The target is a PqqD family protein from an uncultured Fusobacterium species. Its site combines a largely hydrophobic face of beta strands, an exposed strand edge and neighbouring helices. The 94-residue starting minibinder lays helices over the face and pairs a strand with the edge.

Target sequence: MRLKDDFILHNTGEEFIIIAIGEATKNFNGIIKLNNMGGEIVELLATDISEEDIIKAIVEKYEVEYETAKEDILNLLDSLRTAGVILD

Starting binder: QKKKKLSKKYSEKKDHKYILRILIDQFKSWFKDKLDDDELKKAFKEFDEIEKNVDSFSEKEAKKYVKKVLKIMRKFSKPYYKTDNNVTIYPPEN

Predicted starting complex, target first:
Amino acid sequence: MRLKDDFILHNTGEEFIIIAIGEATKNFNGIIKLNNMGGEIVELLATDISEEDIIKAIVEKYEVEYETAKEDILNLLDSLRTAGVILD
Amino acid sequence: QKKKKLSKKYSEKKDHKYILRILIDQFKSWFKDKLDDDELKKAFKEFDEIEKNVDSFSEKEAKKYVKKVLKIMRKFSKPYYKTDNNVTIYPPEN
């Protein structure tokens, strides 16, 4: 899975945002706001990556319980899929 | 290691002036047919001035204006989607 090429991630210094460019502007209206952890997850989506590898990277960085992190990460990824910014 | 490969892809799209132009263009596209609202007219005038001057902005100024433009854009957003993982979607009003 990865972020679609016609969406960009930008760090404003206060938050991360995802915005549509090019063809995506025809079918996506809005701005996605992410906290720092959400933005770091989407940074991993710059190239193809598995959900398991995303979970491992976040668990290692934040020293949180695996099952708690897995649930939160899968919920985030489902939200991004629903928004239409993920390429599976 | 992996971050270096990712930063090449993101560095081409990290320019705050580039992001600032995209945000303003999208806002204008969303609301071009709704300019009977005084607050929208005011936002369009402010964004026009930003676009006129953006080539002369320092990196610090461009970053400041990205934040300002985002705050203004959110005033004209419909109810948004939230999760416990802090994903918020700010769709424009119809």

All structures and binding outcomes here are computed, and none has been checked by experiment. Each variant carries mutations in the binder and is compared with the parent sequence, the best design so far.

## Variant 1

What does p.Leu6Phe + p.Lys63Pro + p.Leu70Ala do? Binder Leu6 rests on target Ala46 and Thr47, Lys63 grazes target Thr12 and Gly13, and Leu70 covers target Ile17 and Ile31.

Prediction: Binding is greatly reduced, and the model finds no reliable placement. Proline may disrupt its helix, and alanine may leave the target isoleucines poorly covered.

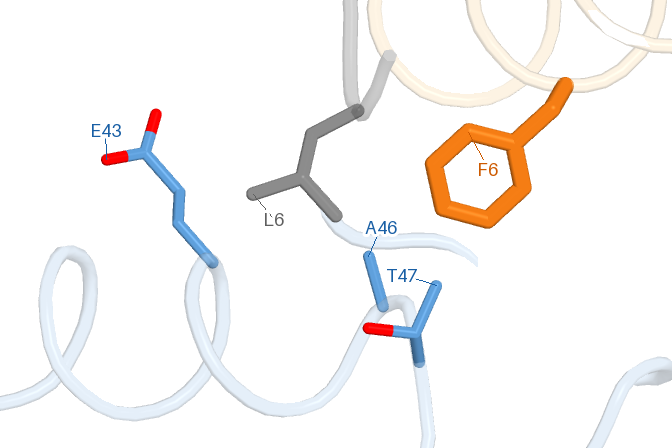
The p.Leu6Phe mutation, overlaid on the parent pose near target Glu43, Ala46 and Thr47, with the old side chain gray, the new one orange and target residues blue. Each close-up shows one of several predicted models, with close polar atoms joined by dashes; the text follows the consensus of the predictions, so the two can differ.

## Variant 2

Binder Leu70 and Met73 both touch target Ile31, while Arg74 forms a salt bridge with target Glu15. How does p.Leu70Lys + p.Met73Leu + p.Arg74Val fare?

Prediction: This variant is far less likely to bind, by the model. Binder Leu73 still meets target Ile31, but Lys70 leaves the isoleucines to pair with target Glu15, and Val74 has no stable partner. The replacement salt bridge apparently cannot make up for lost hydrophobic packing.

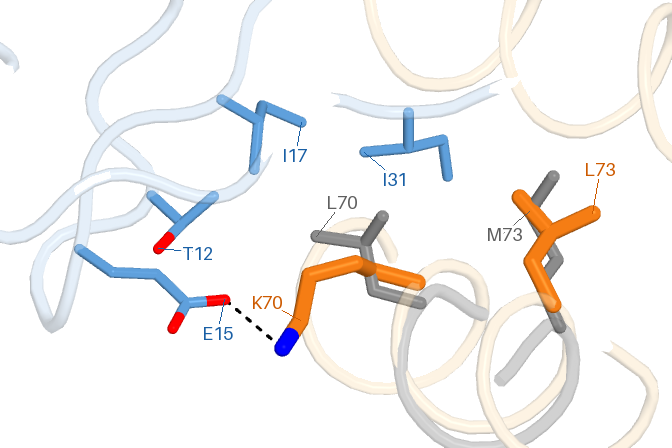
Mutations p.Leu70Lys + p.Met73Leu beside target Glu15, Ile17 and Ile31.

## Variant 3

What follows from p.Leu6Tyr + p.Asn85Met + p.Pro91Phe? Binder Leu6 contacts target Ala46 and Thr47. Asn85 touches target Leu76 and hydrogen-bonds to the target Asp72 backbone, and Pro91 skims target Asn29 and Gly30.

Prediction: Binding is reduced. Binder Tyr6 meets target Leu44, Met85 reaches target Met37, and Phe91 lies against target Asn29 and Gly30. However, the bond to Asp72 disappears and binder Leu70 loses target Ile31, so the added bulk may unsettle existing contacts.

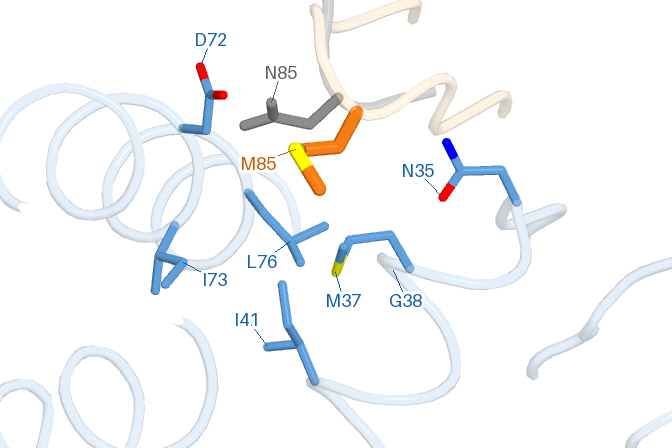
The p.Asn85Met mutation among target Asn35, Met37, Asp72 and Leu76.

## Variant 4

Binder Tyr10 leans on target Ala46, Asn85 on target Asp72 and Leu76, and Asn86 on target Asn35. What is the effect of p.Tyr10Leu + p.Asn85His + p.Asn86Tyr?

Prediction: The model rates binding less likely, and the pose moves. Binder Leu10 loses contact, His85 pairs with the target Asn35 backbone, and Tyr86 settles against target Leu34, Leu76 and Ser79. Binder Val87 loses Leu34, suggesting that the tyrosine displaces it.

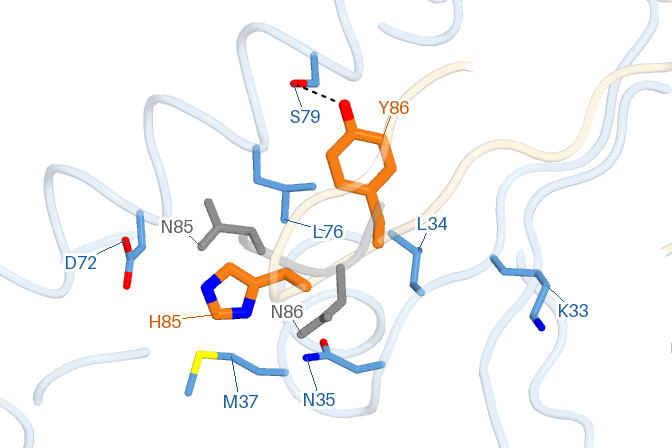
Mutations p.Asn85His + p.Asn86Tyr near target Leu34, Asn35, Leu76 and Ser79.

## Variant 5

How does p.Tyr10Leu + p.Tyr90Lys compare? Binder Tyr10 touches target Ala46, while Tyr90 pairs with the target Ile31 backbone and lies against target Lys33.

Prediction: Binding is reduced. Binder Leu10 has no lasting contact, and Lys90 only brushes target Asn29 and Gly30, without the pairing to Ile31. A positive charge near target Lys33 may loosen the strand.

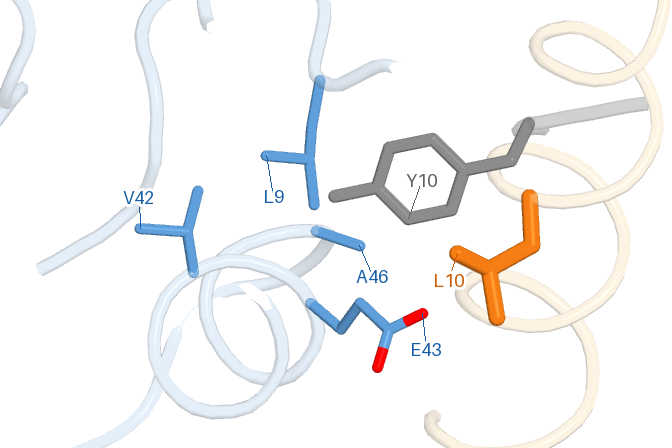
The p.Tyr10Leu mutation near target Leu9, Glu43 and Ala46.

## Variant 6

Binder Lys9 forms a salt bridge with target Asp5, Ile22 sits on target Ile19 and Ile21, and Ile89 lightly touches target Phe28, Ile31, Ile32 and Ala83. What happens with p.Lys9Trp + p.Ile22Tyr + p.Ile89Met?

Prediction: Binding becomes much less likely, by the model. Binder Tyr22 hydrogen-bonds to the target backbone at Ala20 and Gly30, and Met89 presses on target Ile32 and Ala83. Yet the salt bridge is gone and the binder shifts, perhaps to make room for the tyrosine.

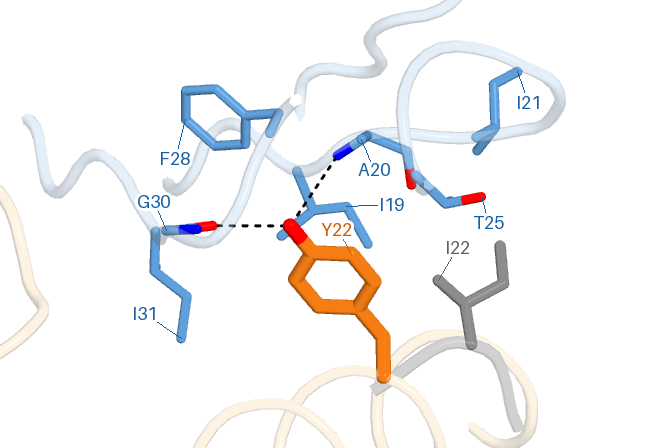
The p.Ile22Tyr mutation beside target Ile19, Ala20, Ile21 and Gly30.

## Variant 7

What comes of p.Leu6Arg + p.Val87Glu? Binder Leu6 lies against target Ala46 and Thr47, and Val87 against target Leu34 and Leu76.

Prediction: Binding is essentially unchanged. Binder Arg6 makes no stable contact, and Glu87 pairs with the target Lys33 backbone in a shifted pose. New contacts, including binder Leu23 on target Ile17, may offset the lost packing.

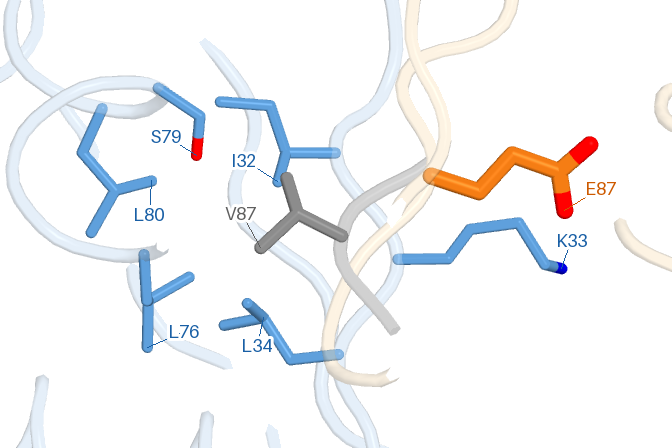
The p.Val87Glu mutation near target Lys33, Leu34 and Leu76.

## Variant 8

Binder Ile19 nestles among target Ile8, His10 and Ile19, and binder Asn85 touches target Asp72 and Leu76. Where does p.Ile19Gln + p.Asn85Lys lead?

Prediction: Binding is sharply reduced, with no dependable pose. A polar amide probably suits this hydrophobic patch poorly, though the lysine could also contribute.

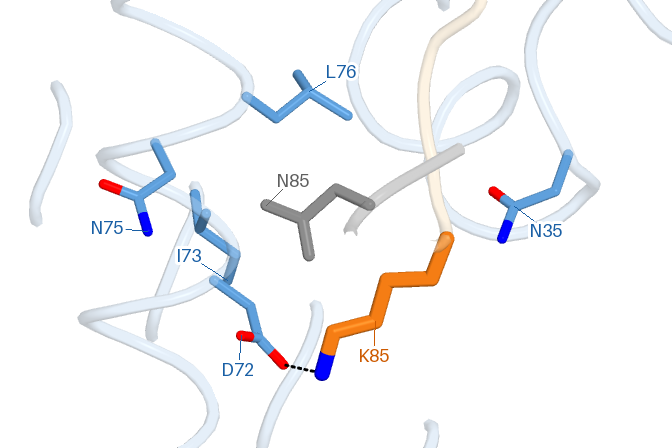
The p.Asn85Lys mutation near target Asn35, Asp72 and Leu76.

## Variant 9

How does the model judge p.Lys9Tyr + p.Leu70Lys? Binder Lys9 pairs with target Asp5, and Leu70 covers target Ile17 and Ile31.

Prediction: The variant is much less likely to bind, and no convincing complex forms. As in variant 2, position 70 trades a hydrophobic side chain for a charged one. Losing the charge at position 9 may add to the cost.

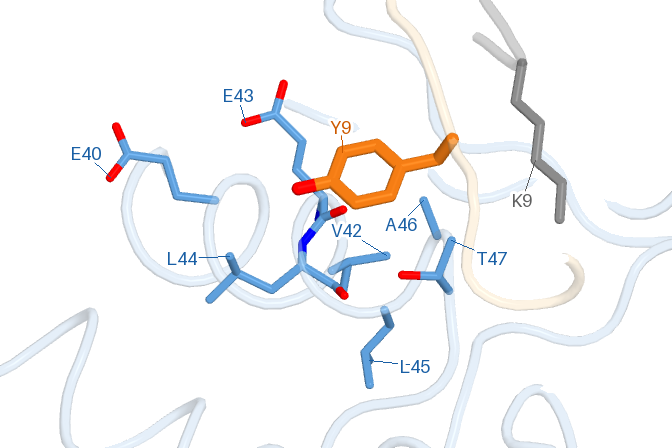
The p.Lys9Tyr mutation, overlaid on the parent pose near target Glu43, Ala46 and Thr47.

## Variant 10

Binder Lys14 grazes target His10, binder Ile19 contacts target Ile8, His10 and Ile19, and binder Leu70 meets target Ile17 and Ile31. What does p.Lys14Gln + p.Ile19Gln + p.Leu70Tyr change?

Prediction: Binding falls steeply, and the placement is uncertain. Two aliphatic contacts change together, so either the polar glutamine at 19 or the bulky tyrosine at 70 could be responsible.

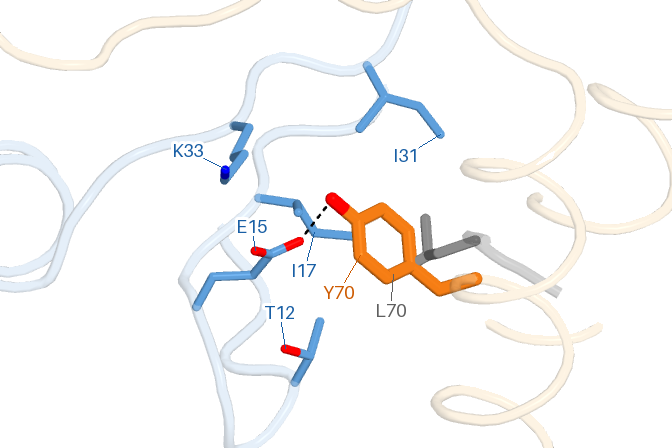
The p.Leu70Tyr mutation beside target Glu15, Ile17 and Ile31.

## Variant 11

What results from p.Ile19Gln + p.Arg74Asn + p.Asn86Gln? Binder Ile19 sits on the patch around target His10, Arg74 pairs with target Glu15, and Asn86 touches target Asn35.

Prediction: The model makes binding far less likely and cannot place the binder with confidence. Glutamine at 19 has now accompanied large losses with different partner mutations, making it the leading suspect.

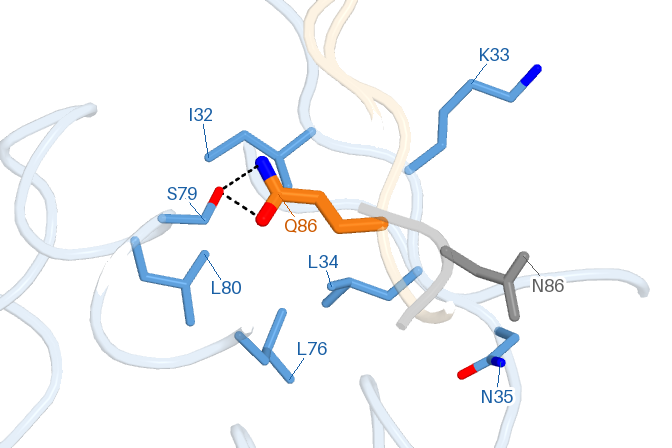
The p.Asn86Gln mutation near target Leu34, Asn35 and Leu76.

## Variant 12

Binder Ile19 contacts target Ile8, His10 and Ile19, while binder Arg74 lies between target Glu15 and the like-charged target Lys33. How does p.Ile19Lys + p.Arg74Ser perform?

Prediction: Binding is greatly reduced, without a trustworthy pose. Lysine would be costly to bury against the target isoleucines, and serine cannot form a salt bridge. Their shares cannot be separated.

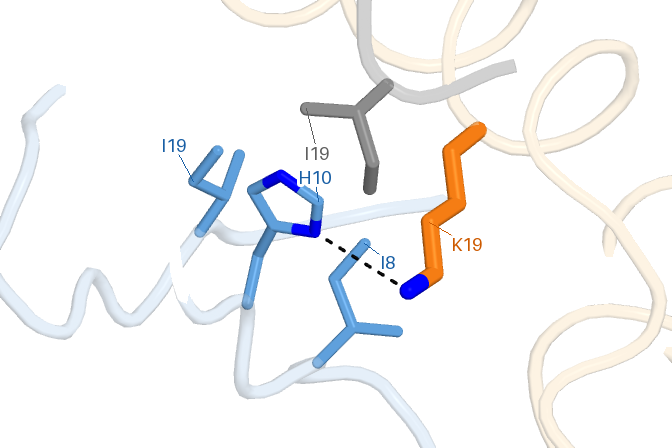
The p.Ile19Lys mutation facing target Ile8, His10 and Ile19.

## Variant 13

What does p.Lys2Tyr + p.Leu6Phe bring? Binder Lys2 has no regular target partner, and Leu6 rests on target Ala46 and Thr47.

Prediction: Binding stays about level. Binder Tyr2 also lacks a partner, and Phe6 only skims target Ala46. Position 6 seems peripheral, which points to the other mutations for the loss in variant 1.

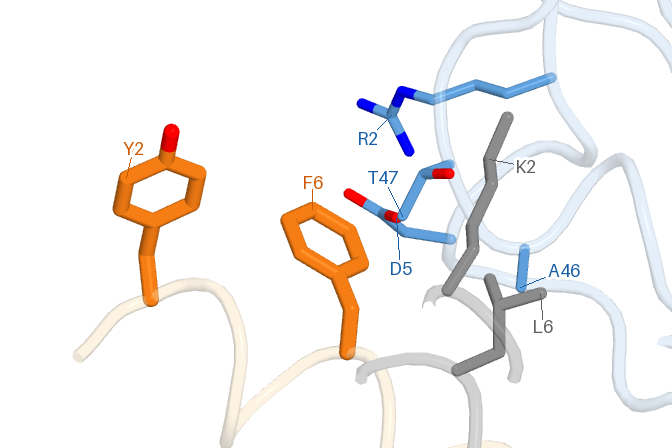
Mutations p.Lys2Tyr + p.Leu6Phe near target Arg2, Asp5, Ala46 and Thr47, with the parent overlaid on the new pose.

## Variant 14

Binder Lys63 brushes target Thr12 and Gly13, and Val87 touches target Leu34 and Leu76. What is expected of p.Lys63Gln + p.Val87Leu?

Prediction: Binding is improved, and this variant becomes the parent sequence. Binder Gln63 lies against target Thr12 and hydrogen-bonds to its backbone. Leu87 keeps the valine's contacts and extends to target Ile32, Ser79 and Leu80, apparently filling the groove between strand and helix more fully. Either mutation, or both, may supply the gain.

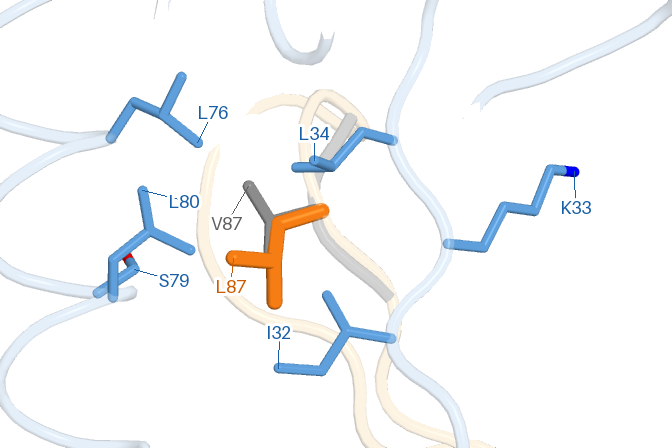
The p.Val87Leu mutation among target Ile32, Leu34, Leu76, Ser79 and Leu80.

## Variant 15

How does p.Ile19Val + p.Pro91Met affect this parent? Binder Ile19 now touches target His10 and Ile19, and Pro91 skims target Asn29 and Gly30.

Prediction: The variant is about as likely to bind, by the model, and is not kept. Binder Val19 retains only target His10, while Met91 sits closer against target Asn29 and Gly30. Valine may be tolerated because, unlike glutamine and lysine, it keeps the patch nonpolar.

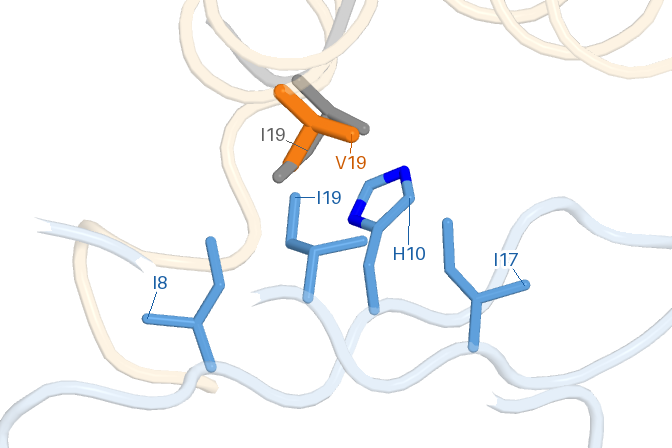
The p.Ile19Val mutation facing target Ile8, His10, Ile17 and Ile19.

## Variant 16

Binder Tyr10 contacts target Leu9, Glu43 and Ala46, and His16 both touches and hydrogen-bonds to target His10. What follows from p.Tyr10Leu + p.His16Asn?

Prediction: Binding is little changed, so the parent stays. Binder Asn16 preserves the hydrogen bond, while Leu10 loses contact. The tyrosine looks dispensable here, hinting that the losses in variants 4 and 5 stem from their other mutations.

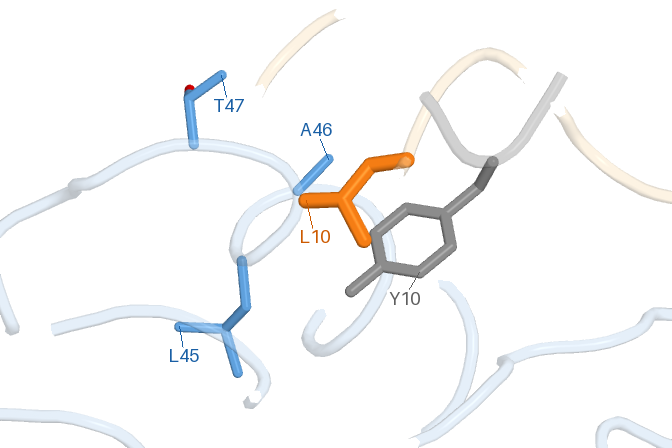
The p.Tyr10Leu mutation near target Leu45, Ala46 and Thr47, with the parent overlaid on the new pose.

## Variant 17

What happens with p.Lys67Ile + p.Thr83Asn + p.Pro91Met? Binder Lys67 forms a salt bridge with target Glu14, Thr83 grazes target Ser79, and Pro91 brushes target Asn29 and Gly30.

Prediction: This variant is more likely to bind, by the model, and becomes the parent sequence. Binder Ile67 stays against target Glu14 without the charge pair, and Met91 makes only light contact. Asn83 hydrogen-bonds to target Ser79 and the target Asn75 backbone, a plausible source of the gain, although it is not tested alone.

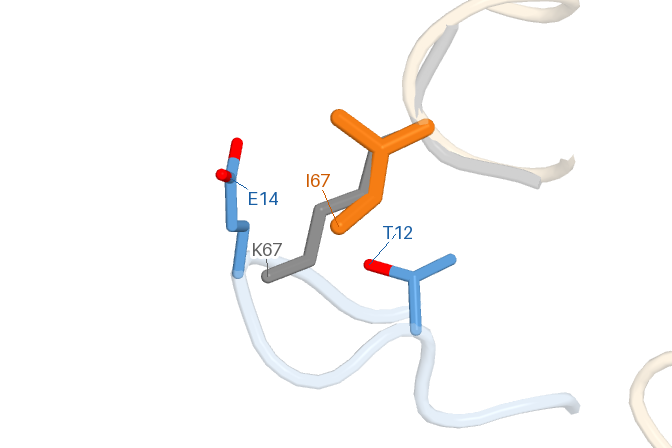
The p.Lys67Ile mutation beside target Thr12 and Glu14.

## Variant 18

Binder Asp36 and Glu93 have no stable target contacts, and Asn85 now hydrogen-bonds through its backbone to target Asn35. How does p.Asp36Glu + p.Asn85Asp + p.Glu93Pro fare?

Prediction: Binding is improved, and the mutations are kept. Binder Asp85 holds the same bond, while Glu36 and Pro93 remain without partners. Elsewhere, binder Trp30 bonds to the target Asn29 backbone, and Met91 settles onto target Asn29 and Gly30. The mutated residues' own contacts do not explain the gain.

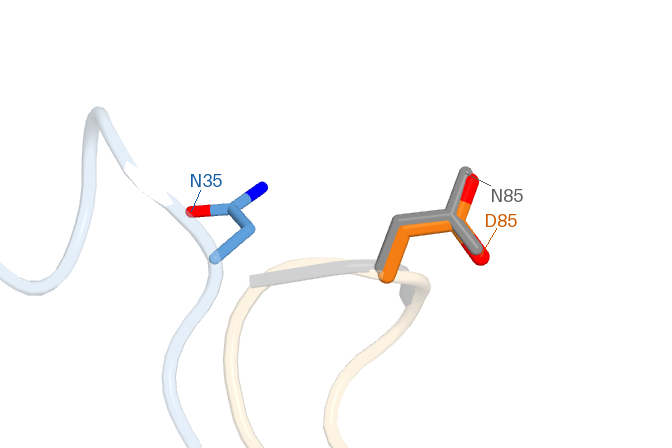
The p.Asn85Asp mutation beside target Asn35.

## The resulting design

Variant 18 is the best overall and carries the mutations of variants 14, 17 and 18. Its interface is modelled with confidence, and its predicted binding is far better than the starting binder's.

Final binder: QKKKKLSKKYSEKKDHKYILRILIDQFKSWFKDKLEDDELKKAFKEFDEIEKNVDSFSEKEAQKYVIKVLKIMRKFSKPYYKNDDNLTIYMPPN

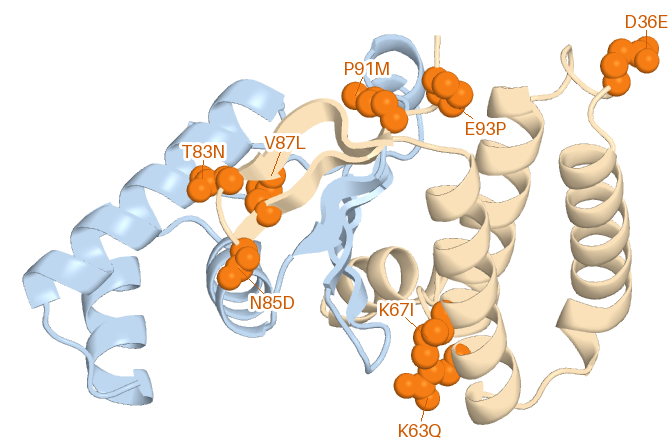
The final complex, with the target pale blue, the binder pale orange and side chains that differ from the start as orange spheres.

## What this target wants

The predictions favor aliphatic side chains over the target's strand face: isoleucine or valine at binder position 19, by target His10, and leucine at 70, over target Ile17 and Ile31. Binder Ile22, Leu23, Trp30 and Met73 complete that cover.

They also favor a binder strand whose Asn86, Thr88 and Tyr90 pair with the target backbone at Asn35, Lys33 and Ile31, with Leu87 filling the groove lined by target Ile32, Leu34, Leu76 and Leu80. Around the rim, the preferred design uses polar side chains: binder Gln63 at target Thr12, Asn83 at target Asn75 and Ser79, and Arg74 at target Glu15. Binder positions 2, 6 and 10 appear to matter little.

The predictions weigh against glutamine or lysine at binder position 19, and alanine, lysine or tyrosine at 70. Proline at 63, lysine at 90, loss of Arg74, aromatics at 9, 22 or 86, and residues larger than asparagine at 85 also appear only in variants with reduced predicted binding. Because every variant combines mutations, these preferences remain inferences.